Researcher: The target is an MmcQ/YjbR family DNA-binding protein from Bacillales.

Target sequence: MEDILKEYCKSLLGATYDFQVDWNADRFHVGGKIFAMLSSNQNSQKYITLKCDPVESEELQEVYKGSIIPGYHMNKTHWITVYYESDLSVEFIQKLIGCSYELIFGKLTKRMQNNIRKMGEL

Starting nanobody, numbered sequentially along its chain: QVQLVESGGGLVQPGGSLRLSCAASRSVSSFLYSGWYRQAPGKERESVASHWSRGGASYADSVKGRFTISRDNAKNTVYLQMNSLKPEDTAVYYCTTLSIRDNRESWGQGTQVTVSS

Here is the predicted structure of the unmutated complex.
Amino acid sequence: MEDILKEYCKSLLGATYDFQVDWNADRFHVGGKIFAMLSSNQNSQKYITLKCDPVESEELQEVYKGSIIPGYHMNKTHWITVYYESDLSVEFIQKLIGCSYELIFGKLTKRMQNNIRKMGEL
Amino acid sequence: QVQLVESGGGLVQPGGSLRLSCAASRSVSSFLYSGWYRQAPGKERESVASHWSRGGASYADSVKGRFTISRDNAKNTVYLQMNSLKPEDTAVYYCTTLSIRDNRESWGQGTQVTVSS
């Protein structure tokens, strides 16, 4: 599943990648802002950390206790950590990634948004 | 467990318009994602339009500027407005949704759209 989620993140328009050594994390950006991070905890449990609407974040954590928790390394109100080695489907997690990407993209300046859209035309 | 019922398909001439409706058995305001996919004979199913929970929308390049996805929370309905229809838009159109409480996307049974003179 990890490779499927990474490839999905890479496929999003204008997505770029780096590796954060201190967090041991694969990070994906749009317009220079993170929308997804993948890593493992001390027990080798794999996770993805995503931006999320605060109301949806509270609901997700309530419904999926233990699998969806407040986001690691990020603002706990606006970010969630998803343990994707769980009963959660690939399609569900991919939709959470899409939500994160759209939240981050929507906060970019109009100039940056237009520049990224031009990449899709090529 | 959410049930989706599509309507509004049919036969239309090139350049015409149709509005597809997708009635949901549960509040559409709880959906993380709503979308329209299509499948033409002999082709793979492809995404046409997506509505994300924050009100953002995204579209396939082949339909940008012609199709608009929207939702009406009061009617629990997702719409696809299709304008300037072309023969290559001929397909079965499927509505899909994902809510927080469902682990898998729900799919309608599809509605046929045929664009022909």
């Amino acid at each position: 599943m990890e490779d499927i989620l990474k490839e999905y993140c890479k496929s999003l328009l204008g997505a770029t990648y780096d590796f954060q050594v201190d967090w041991n994390a694969d990070r994906f950006h749009v317009g220079g802002k993170i929308f997804a991070m993948l890593s493992s905890n001390q027990n080798s449990q794999k996770y993805i950390t995503l931006k999320c609407d605060p109301v949806e974040s509270e609901e997700l954590q309530e419904v999926y206790k233990g699998s969806i928790i407040p986001g690691y390394h990020m603002n706990k109100t606006h970010w969630i950590t998803v343990y994707y080695e769980s009963d959660l489907s690939v399609e569900f997690i991919q939709k959470l990634i899409g939500c994160s990407y759209e939240l981050i993209f929507g906060k970019l300046t109009k100039r940056m948004q237009n520049n990224i859209r031009k990449m899709g035309e090529l | 467990q959410v049930q989706l019922v599509e309507s509004g398909g049919g036969l239309v001439q090139p350049g015409g318009s149709l509005r597809l409706s997708c009635a949901a058995s549960r509040s559409v305001s709880s959906f993380l994602y709503s979308g329209w996919y299509r499948q033409a004979p002999g082709k793979e199913r492809e995404s046409v339009a997506s509505h994300w929970s924050r009100g953002g929308a995204s579209y396939a390049d082949s339909v940008k500027g012609r199709f608009t996805i929207s939702r009406d929370n009061a009617k629990n309905t997702v719409y696809l407005q299709m304008n300037s229809l072309k023969p290559e838009d001929t397909a079965v159109y499927y509505c899909t949704t994902l809510s927080i409480r469902d682990n898998r996307e729900s799919w309608g049974q599809g509605t046929q759209v045929t664009v022909s003179s």

All structures and outcomes here are computed predictions, not assay measurements.

Would Y33W, in CDR1, leave the nanobody binding any differently?

Modeller: Yes, more weakly, by prediction. Both rings rest against the target's K95, and binder L32 gains contact with target C99, so the contacts don't explain the loss. The starting design remains the parent sequence.

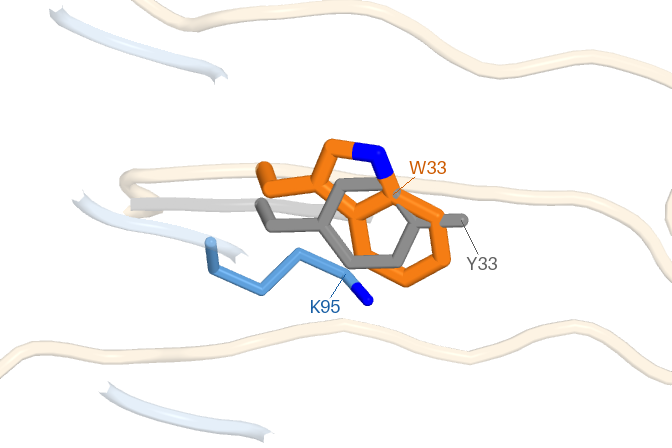
Y33W beside target K95, with the old side chain gray, the new one orange and target residues blue. In every panel, a dashed line is a polar contact in that particular model; the text follows the consensus of the predictions, so the two can differ.

Researcher: Does E105Y, in CDR3, hurt binding?

Modeller: Yes, predicted binding suffers badly. Glutamate forms a salt bridge with the target's K95. Tyrosine hydrogen-bonds to that lysine and lies against it and target E91, but probably cannot replace the charge pairing. Binder L32 also trades target E56 for L96, and binder N103 loses a backbone hydrogen bond to target S89.

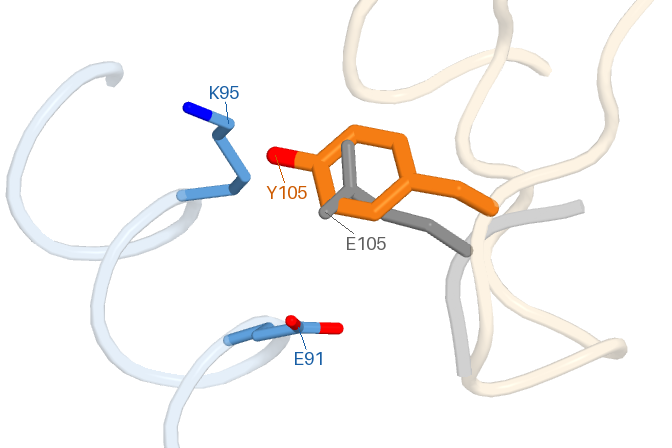
E105Y with target E91 and K95.

Researcher: Is S58T, in CDR2, harmful or helpful to the complex?

Modeller: Neither; it is modelled as roughly neutral. Serine and threonine, both small and hydroxyl-bearing, only graze the target's E102. The parent sequence keeps serine.

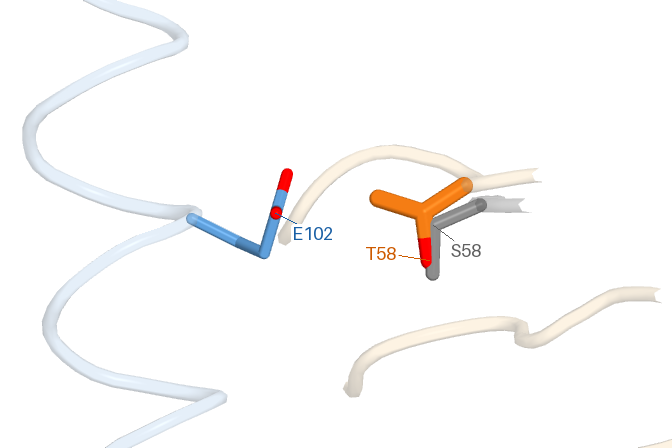
S58T with target E102.

Researcher: Does S58Q strengthen binding?

Modeller: No, predicted binding gets weaker. Glutamine is long enough to lie against the target's E102 and hydrogen-bond to it, and binder R54 gains a salt bridge with target E56. Those additions don't account for a loss, and they show that more contacts need not mean a better design.

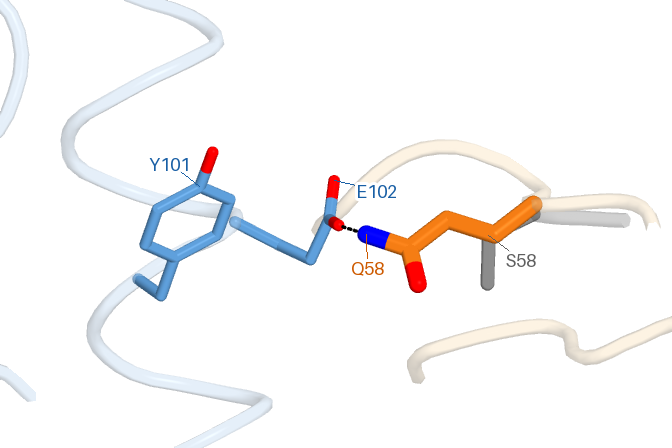
S58Q with target Y101 and E102.

Researcher: What is the net effect of L32Y, in CDR1?

Modeller: A large net loss in computed binding. Leucine sits against the target's helical residues E56 and F92, whereas the tyrosine mutant has no reliable placement on the target. A bulky, rigid ring may not fit where leucine does.

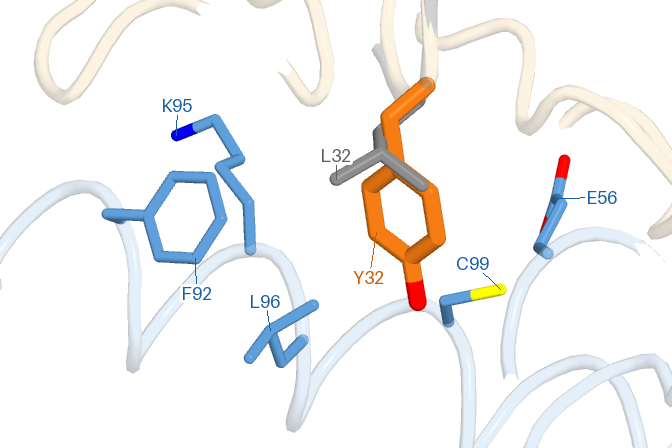
L32Y with target E56, F92, K95, L96 and C99.

Researcher: Would N103Y, in CDR3, make it bind differently from the parent sequence?

Modeller: Yes, it is expected to bind more weakly. Asparagine's side chain hydrogen-bonds to the backbone of target loop residues D87 and S89, and its own backbone bonds to S89. Tyrosine keeps only a contact with target L88, and binder L32 loses target E56. The loop seems to suit a compact hydrogen-bonding partner.

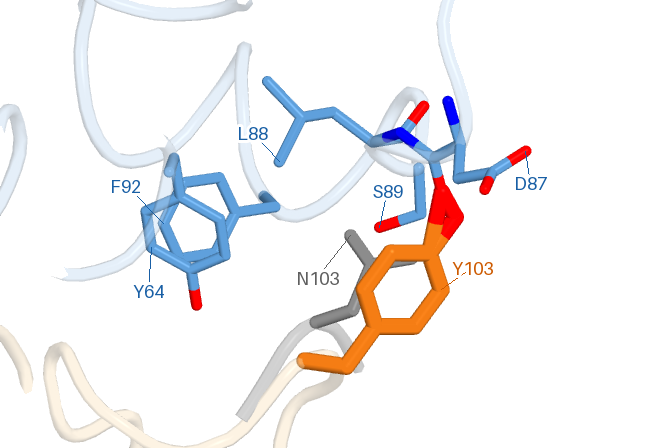
N103Y with target Y64, D87, L88, S89 and F92.

Researcher: Does R101L, also in CDR3, hurt binding?

Modeller: Yes, it hurts in the model. Arginine lies against the target's V63, while the shorter leucine merely brushes V63 and Y64. Binder R54 gains contact with target E56, and binder E105 a backbone hydrogen bond to target E91, apparently without compensating. Arginine's reach or charge may matter on this acidic stretch.

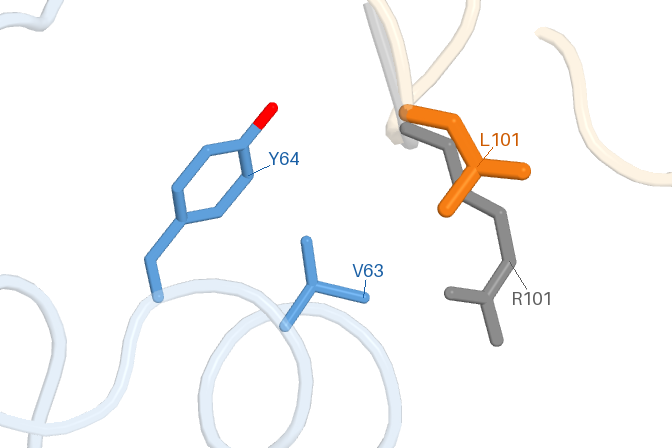
R101L with target V63 and Y64.

Researcher: Is S58A harmful or helpful?

Modeller: Harmful, the prediction says. Serine's light touch on the target's E102 gives way to no lasting contact, though binder L32 picks up target C99. With threonine tolerated and glutamine worse, a small hydroxyl side chain seems preferred. None of the swaps so far carries forward.

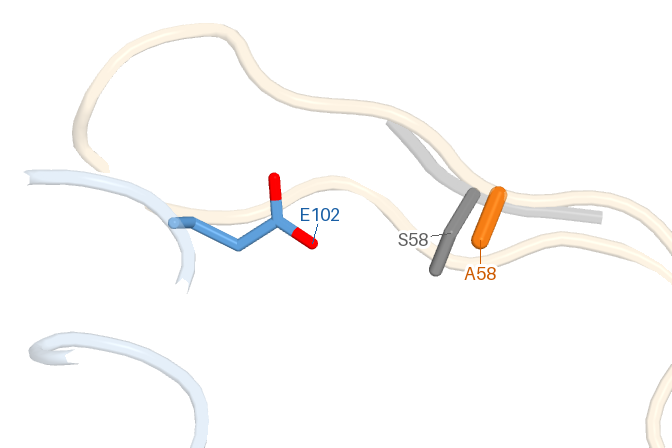
S58A with target E102.

Researcher: Does L98Q, in CDR3, strengthen binding?

Modeller: Yes, it strengthens predicted binding. Glutamine rests against the target's F92 and K95, as leucine does. Elsewhere, binder L32 gains target C99 and binder R54 forms a salt bridge with target E56, but both also occur in weaker mutants. Perhaps a polar tip is more comfortable beside the charged lysine. This mutant becomes the parent sequence.

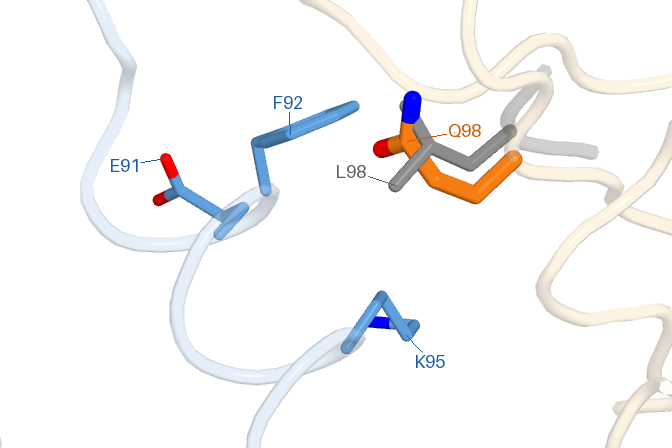
L98Q with target E91, F92 and K95.

Researcher: What is the net effect of adding S53L, in CDR2?

Modeller: No net effect is predicted. Serine hydrogen-bonds to the target's E56, and leucine lies against that residue instead. The two kinds of contact appear to be an even trade, and serine stays.

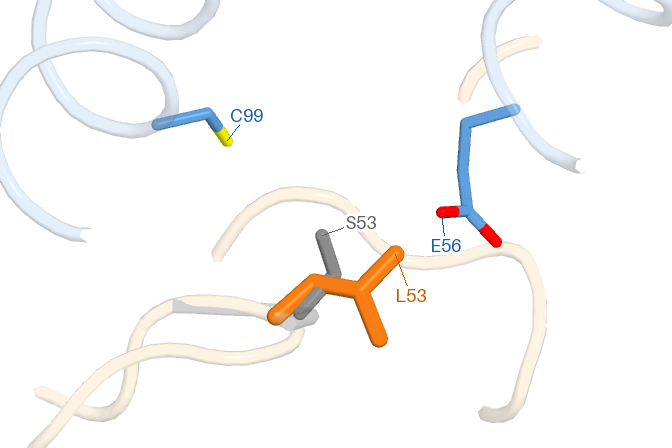
S53L with target E56 and C99.

Researcher: Would D102E, in CDR3, change how it binds?

Modeller: No, computed binding is essentially the same. Either acid only skims the target's Y64 and F92, so the extra methylene probably has little to act on. The parent sequence keeps aspartate.

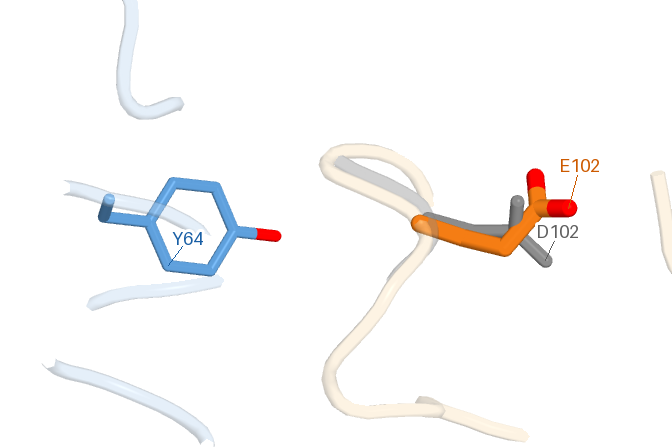
D102E with target Y64.

Researcher: Does Q98A hurt binding?

Modeller: Yes, a great deal in the prediction. Alanine still touches the target's K95 but loses F92. Binder I100 gains target V63, and binder N103 gains packing and a backbone hydrogen bond with target Y64, yet the mutant falls well short. Leucine and glutamine both reach F92, which suggests that this position needs length.

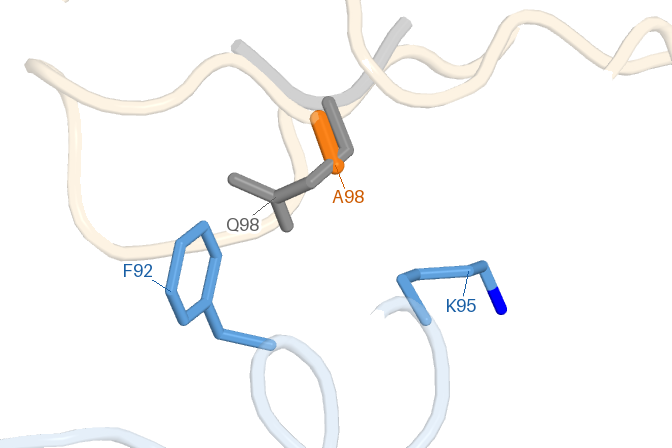
Q98A with target F92 and K95.

Researcher: Is I100K, in CDR3, harmful or helpful?

Modeller: It is predicted to be very harmful. Isoleucine nestles against the target's helical E56, E59 and L60, while its backbone hydrogen-bonds to target Y64. With lysine, no dependable bound arrangement emerges. Despite the nearby glutamates, the site probably needs a nonpolar side chain, and burying a charge would be costly.

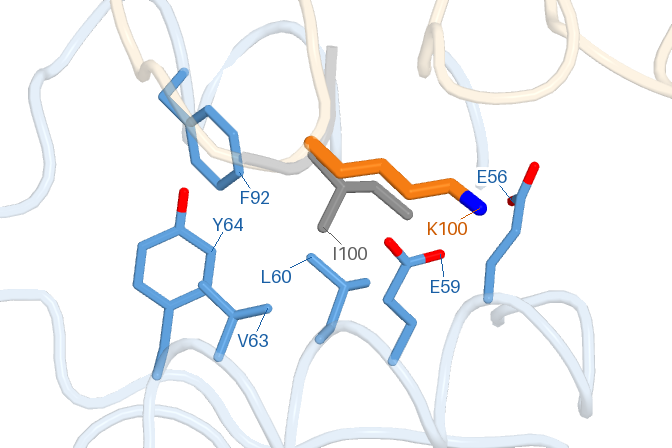
I100K laid onto the earlier design's pose, with target E56, E59, L60, V63, Y64 and F92.

Researcher: Does Y33W strengthen binding now that the parent sequence carries Q98?

Modeller: Yes, here it strengthens modelled binding. Tryptophan, like tyrosine, leans on the target's K95, so the contacts don't explain the reversal. The backgrounds differ only at binder position 98, which touches the same lysine, so the broader ring may fit better alongside glutamine than leucine. The parent sequence now carries both W33 and Q98.

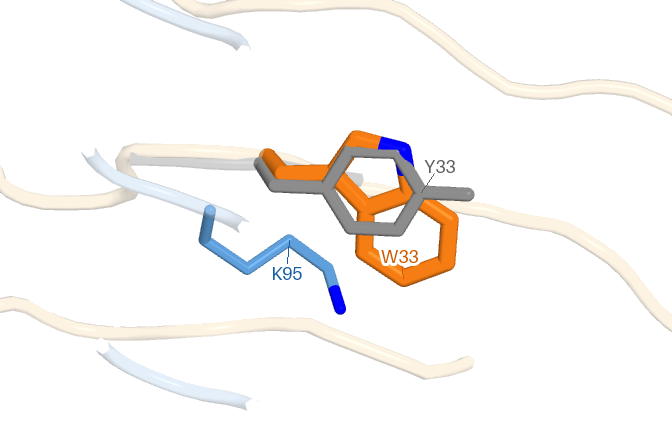
Y33W with target K95.

Researcher: What is the net effect of N103P?

Modeller: A large net loss in predicted binding. Asparagine hydrogen-bonds to the target's D87 and S89 and lies against L88 and S89. Proline gives all that up and touches only target F92. It has neither a side-chain amide nor a backbone NH to donate, so, as with tyrosine, the lost hydrogen bonds are a likely cause. Asparagine stays.

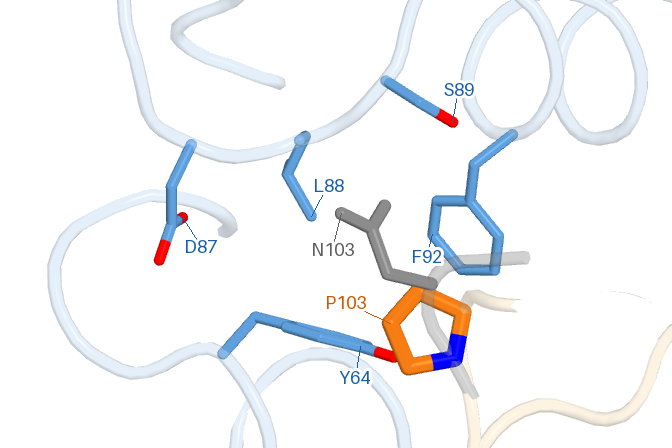
N103P with target Y64, D87, L88, S89 and F92.

Researcher: Would R101W leave it binding any differently?

Modeller: Yes, more weakly in the model. In this parent sequence, arginine forms salt bridges with the target's E59 and E62 and lies against E59 and V63. Tryptophan keeps only V63, and binder I100 loses target E56. Leucine also does worse here, which points to a preference for a long, positive side chain. Arginine stays.

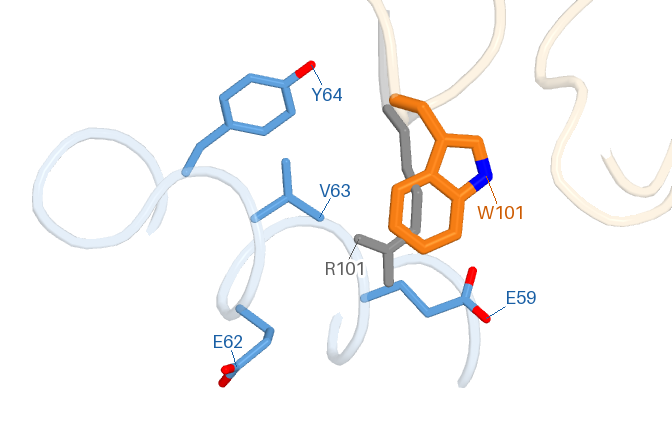
R101W with target E59, E62, V63 and Y64.

Researcher: Does L32I hurt binding?

Modeller: Yes, it hurts predicted binding. Leucine now fits against the target's F92, L96 and C99, whereas isoleucine only grazes these, along with E56 and K95. Binder G56 loses its backbone hydrogen bond to target E102, and binder N103 loses a hydrogen bond and packing with target S89. Isoleucine branches closer to the backbone, and, taken with tyrosine, this suggests that shape matters here. Leucine stays.

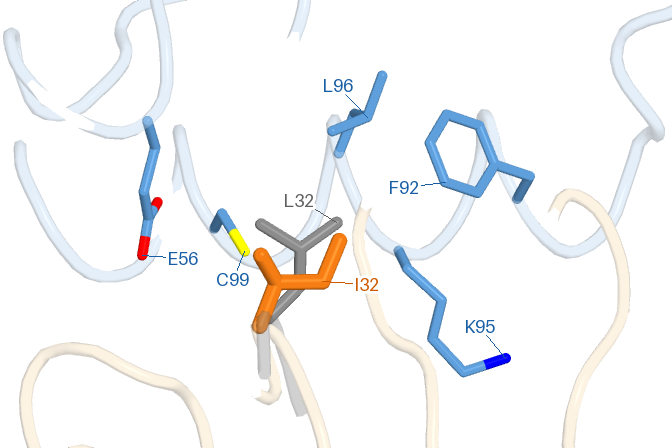
L32I with target E56, F92, K95, L96 and C99.

Researcher: Which design is best overall?

Modeller: The one carrying L98Q and Y33W. It is predicted to bind far better than the starting nanobody, with moderate confidence in its interface.

Final sequence: QVQLVESGGGLVQPGGSLRLSCAASRSVSSFLWSGWYRQAPGKERESVASHWSRGGASYADSVKGRFTISRDNAKNTVYLQMNSLKPEDTAVYYCTTQSIRDNRESWGQGTQVTVSS

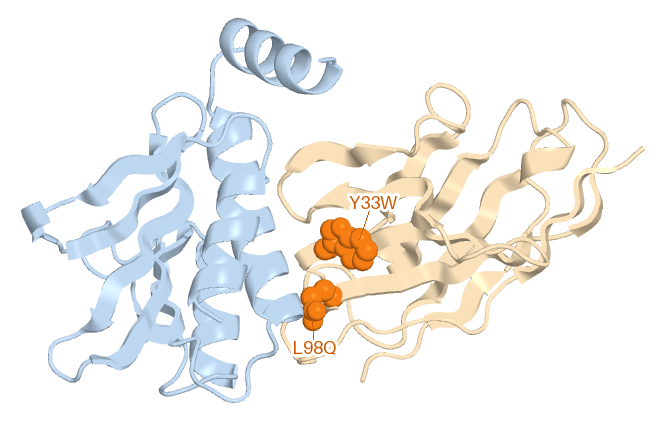
The final complex, with the target pale blue, the binder pale orange and side chains that differ from the start as orange spheres.

Researcher: What does this target want from a binder?

Modeller: The predictions favor close-fitting nonpolar side chains on its helices: binder L32 against target F92, L96 and C99, and binder I100 against target E56, E59 and L60. Around target K95 they favor a negative charge at binder 105, a glutamine at 98 long enough to reach target F92, and tryptophan at 33, which helps only alongside that glutamine.

They also favor binder R101 opposite target E59 and E62, and binder N103 hydrogen-bonding to the target's D87 to S89 loop. Binder W52, lying along the K95 helix, and R54, paired with target D53, are part of the modelled interface too, though neither is varied.

Binder positions 53 and 102 tolerate the swaps tried, and 58 seems to prefer serine or threonine. The predictions argue against tyrosine or isoleucine at binder 32, alanine at 98, lysine at 100, and any swap that gives up the charges at 101 and 105 or the hydrogen bonds at 103.